Designing a minibinder against a bacterial Cys-tRNA(Pro)/Cys-tRNA(Cys) deacylase

A glutamine sits where a loop turns into a helix on the surface of our target, the bacterial Cys-tRNA(Pro)/Cys-tRNA(Cys) deacylase. The site around it includes charged side chains, a hydrophobic patch and an acidic tail.

The target's sequence is: MPIVNNVTRLLDSKKIPYTAFELPPEKLSARETARLLQVPAQRVFKTIVTLRPSPGSRPVLALIPGNCQVDLKALASALGEKKMRLPTQREAEQLTGLQAGGISPLALINRGFSVIIDRSALDEDLIHVSGGQRGLNIRLPVQALIQLTQAKIAAIAAPSEKDDEQE

Our starting binder, 86 residues long, is: MSDAERLLRRARRILRIGRRHIKDPRIEAALEELDRLAEEREERDPAEIRREAADILDDLEELLDRKLPPRVRRRVRRLFYDDYYS

In silico complex, binder last:
Amino acid sequence: MPIVNNVTRLLDSKKIPYTAFELPPEKLSARETARLLQVPAQRVFKTIVTLRPSPGSRPVLALIPGNCQVDLKALASALGEKKMRLPTQREAEQLTGLQAGGISPLALINRGFSVIIDRSALDEDLIHVSGGQRGLNIRLPVQALIQLTQAKIAAIAAPSEKDDEQE
Amino acid sequence: MSDAERLLRRARRILRIGRRHIKDPRIEAALEELDRLAEEREERDPAEIRREAADILDDLEELLDRKLPPRVRRRVRRLFYDDYYS
């Protein structure tokens, strides 16, 4: 029973070979998504809304592996910015018109968002991203994603913080 | 480590940072609730534990954003995004 939305319609219209996966319609982490799909977390890419310093500038969607965190210094450097800021969840939802856990570059094409993808994506043939709503995950060719989003590629991911840290 | 355990540890870390900088009974109550979830996790569905832990964090995001000093706020925001927001 395939879910159909604006993202799947876009991909169908472009004849992009993709697979849609239905998941619980909840706010899932990239790691929980990877567990449910039985794929490595590094193949599930998070879409992180990031903000340039200038007020009113368009946000940047940073795509990074699910087992990583965004390296804001590297991101700023790759974009020619002095720094980048992370919004709150509410801010990100307001900027994108999408729910947290469902934010996708594929749902934001031609909406004025810049896209940058961590270079580790180039080590994969296929990766997973949100399908633009909770409960929909899309696996597609990395090169198709880059072409559709006009993404820049750079090293913008860092290892996650250690889980055992206190205070 | 399970995803539920990871989130519980991350949530506790975030709220302990918040407690050091913010006097608000909601932070103490949230830490007590996280401790209860940790005690219950072996008897409950891990997905339910994770959902409840995430809800606790979501309920406090605005408080933390408004009340934390800027450098601490930025640190906490990164912890939210490490495993949690996309």

Every structure and binding outcome here is computed, not measured. Each round makes substitutions in the incumbent, the best binder so far, and is judged against it.

Round one combines Glu61Gln, Arg75Leu and Arg77Gln. Glu61, on binder helix 3, rests against target Thr88 and our glutamine, Gln89, whose backbone it hydrogen bonds. On helix 4, Arg75 grazes target Glu165, and Arg77 lies against target Leu86 and Thr88. The trio is predicted to weaken binding greatly. No reliable bound arrangement emerges, so we cannot inspect new contacts or assign blame.

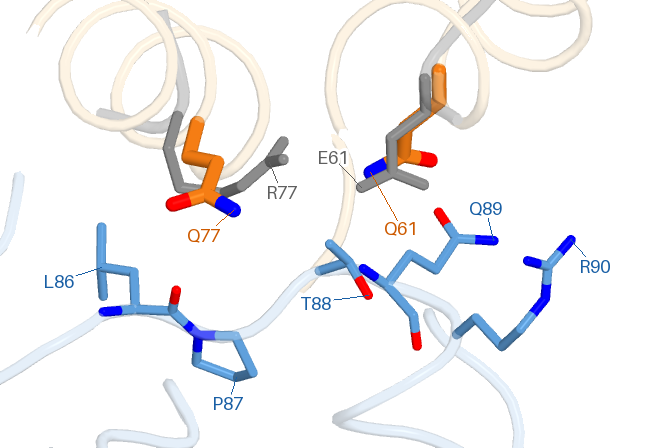
Glu61Gln and Arg77Gln beside target Leu86 through Arg90, with old side chains gray, new ones orange and target residues blue. These views use one predicted model apiece and draw its polar contacts as dashes; the description keeps to bonds found in a majority of the models.

Round two brings Asp3His, Arg75Ile and Arg78Trp. Asp3, on helix 1, touches the similarly charged target Glu32, Arg75 skims the target's tail, and Arg78, on helix 4, meets target Leu72. Predicted binding weakens. His3 now touches target Arg31, Ile75 has no steady partner, and Trp78 lies against target Gln69 and Leu86 while bonding to the Val70 backbone. Binder Arg10 and Arg13 lose salt bridges to the tail, which may outweigh those gains.

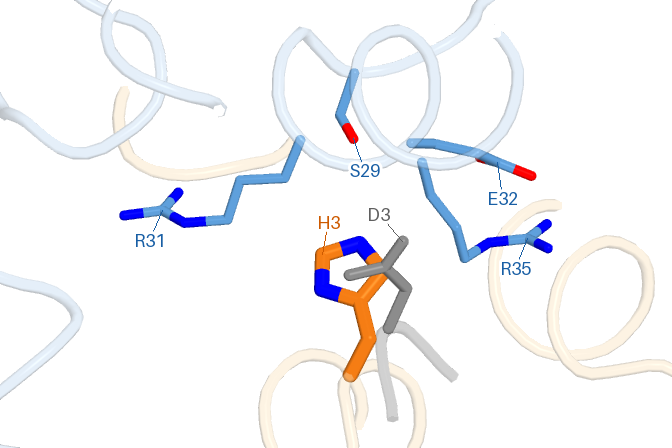
Asp3His near target Arg31, Glu32 and Arg35.

In round three, helix 4 receives Arg78Ile, Leu79Tyr and Asp82Pro. Arg78 contacts target Leu72, and Leu79 brushes target Glu161. Asp82 touches target Gln69 and hydrogen bonds to target Lys46, Ser160 and Glu161. The result is a large predicted weakening, with no dependable placement of the binder. Proline lacks an amide hydrogen and may distort the helix, though it is not tested alone.

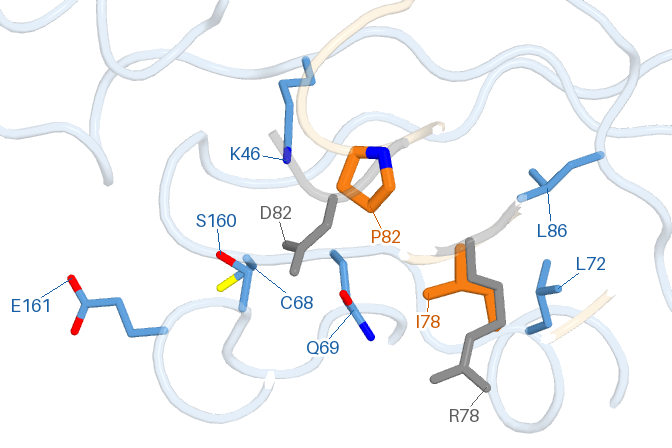
Asp82Pro and Arg78Ile with target Lys46, Gln69, Leu72, Ser160 and Glu161.

Round four tries Arg50Glu, Glu61Tyr and Arg77Val. Arg50, on helix 3, only grazes target Lys27, Ser29 and Glu32, while Glu61 and Arg77 sit along the target's Leu86 to Gln89 stretch. These substitutions are predicted to weaken binding. The binder docks differently, with Glu50 forming a salt bridge to target Arg90, Tyr61 on target Leu72 and Val77 on target Gln69. Apparently these contacts do not make up for the original ones.

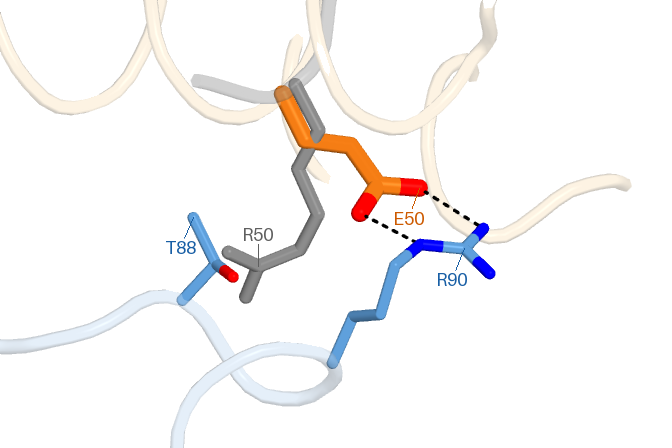
Arg50Glu near target Thr88 and Arg90, with the old binder laid onto the new pose.

Round five tests Ser86Ile at the binder's C-terminus, where serine touches target Lys46 and shares a backbone hydrogen bond with target Gly101. Predicted binding is essentially unchanged, and the starting design stays. Ile86 settles against target Ala30 and Thr33, perhaps an even trade.

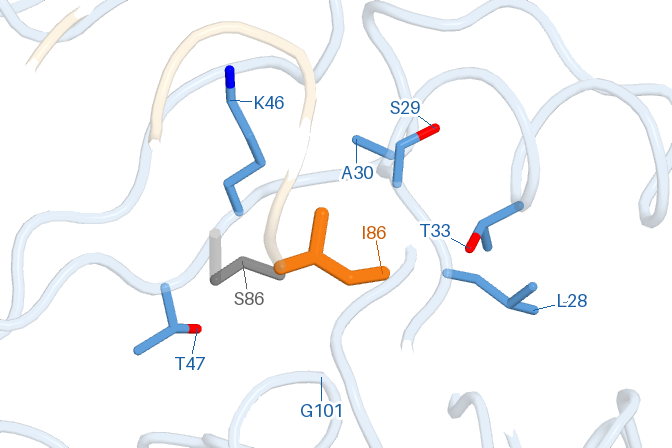
Ser86Ile among target Ala30, Thr33, Lys46 and Gly101.

Round six combines Ala54Asn, Arg78Glu and Ser86Ile. Ala54, on helix 3, has no lasting contact, Arg78 leans on target Leu72, and Ser86 meets target Lys46 and Gly101. Together they are predicted to strengthen binding greatly, and all three pass into a new incumbent.

Asn54 touches target Lys27 and hydrogen bonds to its backbone, which alanine's side chain cannot do. Glu78 stays on target Leu72, and Ile86 meets target Gln89. Elsewhere, binder Asp3 pairs with target Arg35 and binder Arg50 settles on target Glu32, though binder Tyr84 leaves Lys27. The asparagine is a tempting explanation, but nothing separates it from its companions.

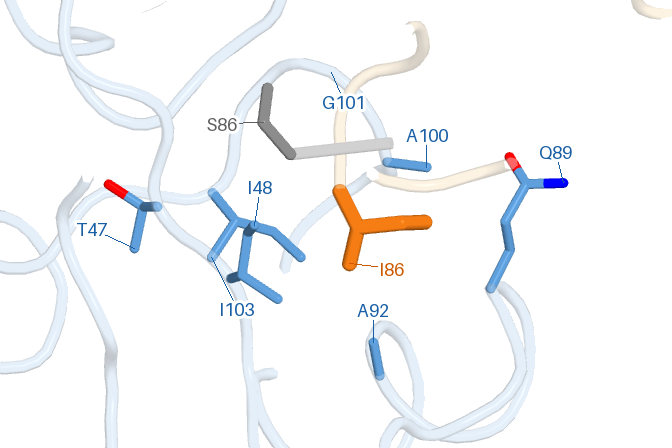
Ser86Ile with target Thr47, Gln89, Gly101 and Ile103.

Round seven introduces Arg50Pro, Glu61Arg and Asp83Glu. In this incumbent, Arg50 forms salt bridges with target Glu26 and Glu32, Glu61 bonds to the backbone of target Gln89 and Arg90, and Asp83, on helix 4, pairs with target Arg31. Binding is expected to weaken sharply, and no trustworthy complex is found. A proline within a helix and a positive charge facing backbone amides are both plausible causes.

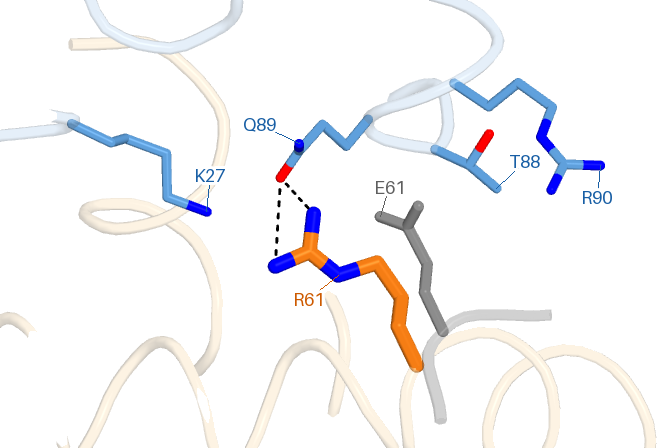
Glu61Arg near target Lys27, Thr88, Gln89 and Arg90.

Round eight makes Arg50Gly alone, replacing a side chain that spans those target glutamates and rests on target Leu28. The predicted weakening is large. Gly50 keeps no steady contact, and binder Arg10 lets go of the tail, although binder Arg13 and Arg75 gain salt bridges to target Glu167. The acidic patch probably needs arginine's reach and charge, which glutamate and proline also fail to supply. Glycine may loosen the helix too.

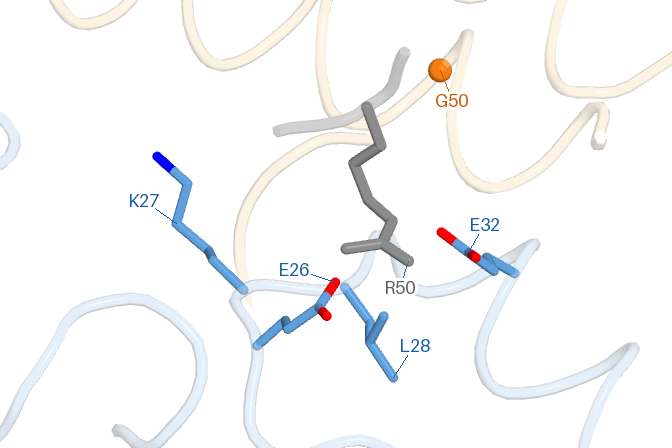
Arg50Gly beside target Glu26, Lys27, Leu28 and Glu32.

Round nine tests Glu33Arg, on helix 2, where the glutamate has no stable target contact. This is predicted to strengthen binding, and Arg33 joins the incumbent. It has no stable partner either, so contacts do not explain the gain. Long-range attraction to the target's acidic residues is one possibility.

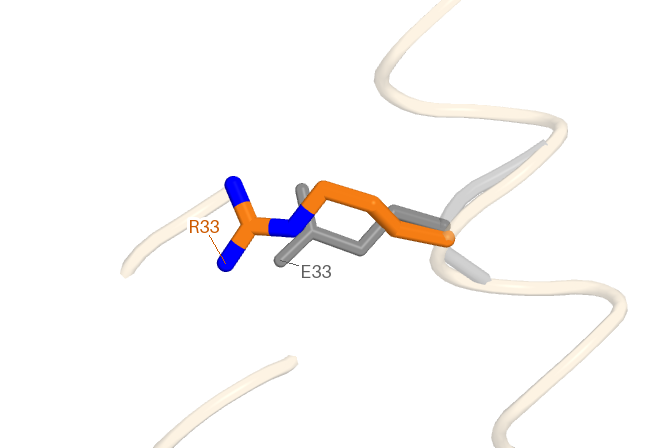
Glu33Arg, with no target residue close enough to draw.

For round ten we have Glu61Thr, at the residue that lies against target Thr88 and Gln89 and bonds to the Gln89 and Arg90 backbone. Modelled binding weakens. Thr61 falls out of steady contact, and binder Asn54 and Asp58 lose hydrogen bonds as well. The start of a helix exposes backbone amides that welcome a carboxylate, and threonine probably lacks both the length and the charge to serve them.

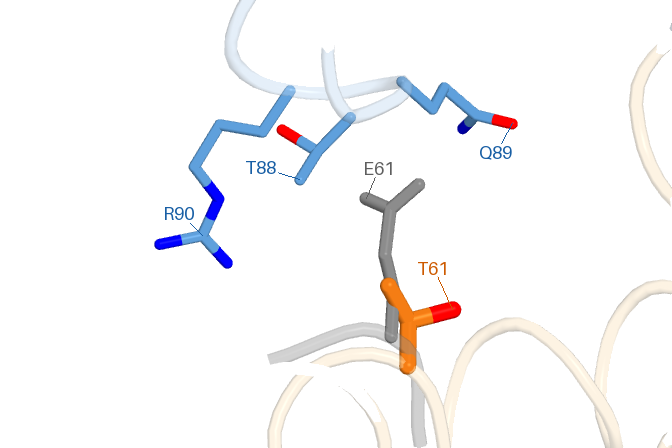
Glu61Thr opposite target Thr88, Gln89 and Arg90.

Round eleven tries Arg9Glu on helix 1, where arginine just brushes target Asp163 and Asp164. Predicted binding holds level, so the incumbent remains. Glu9 merely grazes Asp163, suggesting a position too peripheral for its charge to matter much.

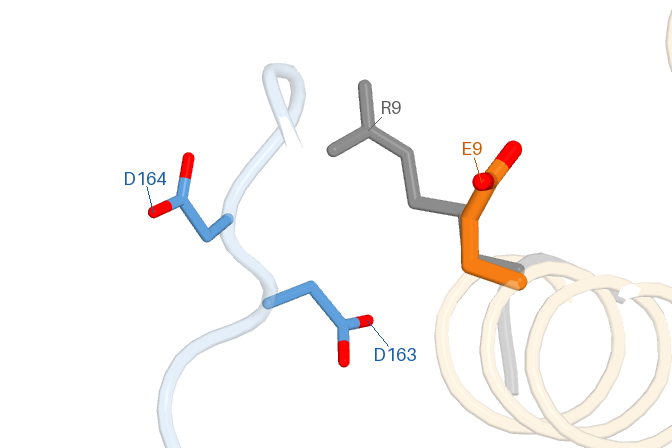
Arg9Glu near target Asp163 and Asp164.

Round twelve combines Glu61Asp, Arg75Ile and Glu78Ala. Glu61 caps the target helix at Gln89, Arg75 now pairs with target Glu161 and Glu167, and Glu78 touches target Leu72. The prediction is weaker binding. Asp61 keeps the backbone bond to target Gln89 but misses Arg90, Ile75 loses the salt bridges, and Ala78 only skims target Gln69 and Leu86. Shorter reach and lost charge pairing may both contribute.

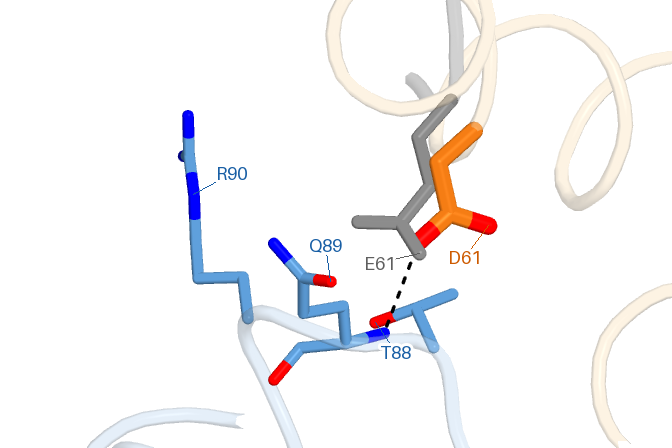
Glu61Asp facing target Thr88, Gln89 and Arg90.

Round thirteen makes Tyr81Ala on helix 4. The tyrosine nestles against target Ile48 and Leu86 and hydrogen bonds to the target's Pro87 backbone, while its own backbone bonds to target Lys46. The substitution is predicted to weaken binding. Ala81 hardly reaches the hydrophobic pair, and those bonds disappear. A methyl group probably leaves the patch underfilled, and a new salt bridge from binder Asp82 to Lys46 does not compensate.

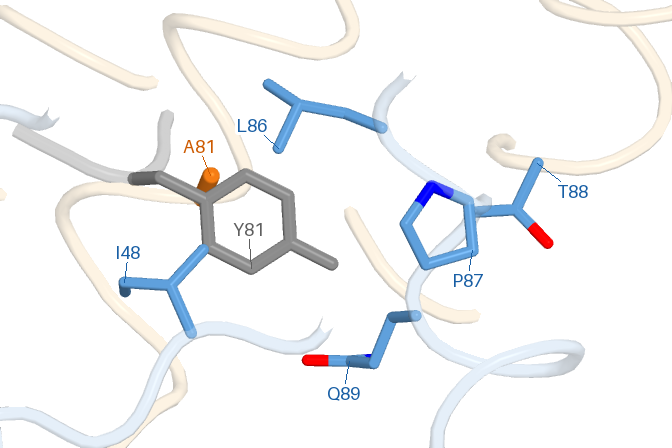
Tyr81Ala with target Ile48, Leu86 and Pro87.

Round fourteen tests Ile86Gly. In this incumbent, the isoleucine makes only glancing contact with target Thr47, Gly101 and Ile103. Computed binding scarcely moves, and Ile86 is retained. Gly86 forms backbone hydrogen bonds with target Gly101 and Ile103, while binder Arg10 and Asp82 lose contacts. With serine, isoleucine and glycine faring alike, this side chain seems to matter little.

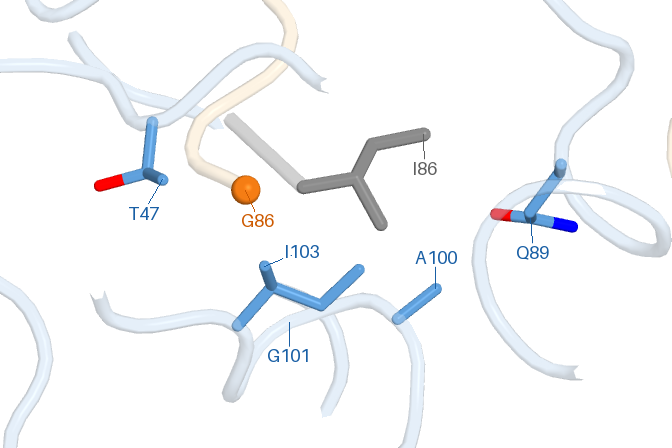
Ile86Gly beside target Thr47, Gly101 and Ile103.

Round fifteen brings Arg9Tyr, Arg77Leu and Asp82Ser. Arg9 skirts the target's tail. Arg77 lies on target Leu86 and Pro87, bonds to the Leu86 backbone and sits near the similarly charged target Arg85. Asp82 engages target Lys46, Gln69, Ser160 and Glu161. Binding is predicted to stay about the same, so none is kept. Tyr9 rests on target Glu165 and Gln166, Leu77 preserves the packing without the hydrogen bond or charge repulsion, and Ser82 retains only its backbone bond to Lys46. Gains and losses may cancel.

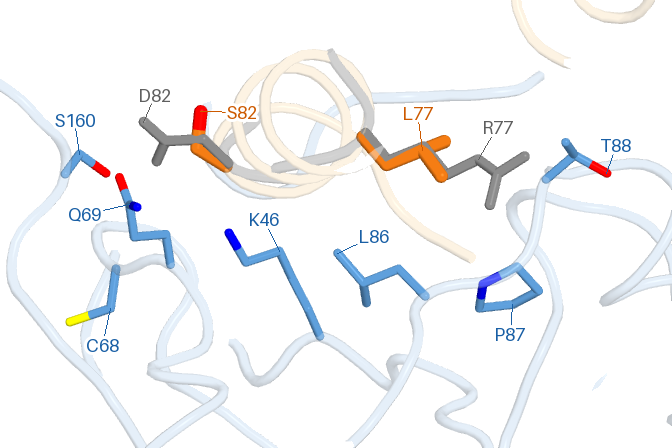
Asp82Ser and Arg77Leu with target Lys46, Gln69, Leu86, Pro87 and Ser160.

The best design overall comes from round nine. It carries Glu33Arg, Ala54Asn, Arg78Glu and Ser86Ile, has a confidently modelled interface, and is predicted to bind far more strongly than the start.

Its sequence is: MSDAERLLRRARRILRIGRRHIKDPRIEAALERLDRLAEEREERDPAEIRREANDILDDLEELLDRKLPPRVRRRVRELFYDDYYI

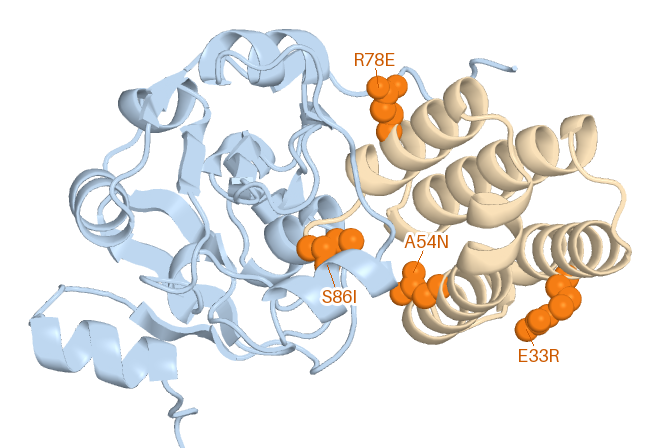
The whole final complex, with the target pale blue, the binder pale orange and side chains that differ from the start as orange spheres.

So what does this target want? The predictions favor a long, positive side chain at binder position 50, between target Glu26 and Glu32. They favor glutamate at binder position 61, reaching the backbone of target Gln89 and Arg90, and a large aromatic such as tyrosine at binder position 81, covering target Ile48 and Leu86. Single substitutions support each of these, as well as the unexplained preference for binder Arg33. Binder Asn54 and Glu78 are favored only as part of a group, and the case for arginines facing the acidic tail is indirect.

Binder positions 9 and 86 look tolerant. What the predictions discourage is shortening the side chains at binder positions 50, 61 and 81 and, less certainly, putting proline into the contacting helices or a positive charge at 61.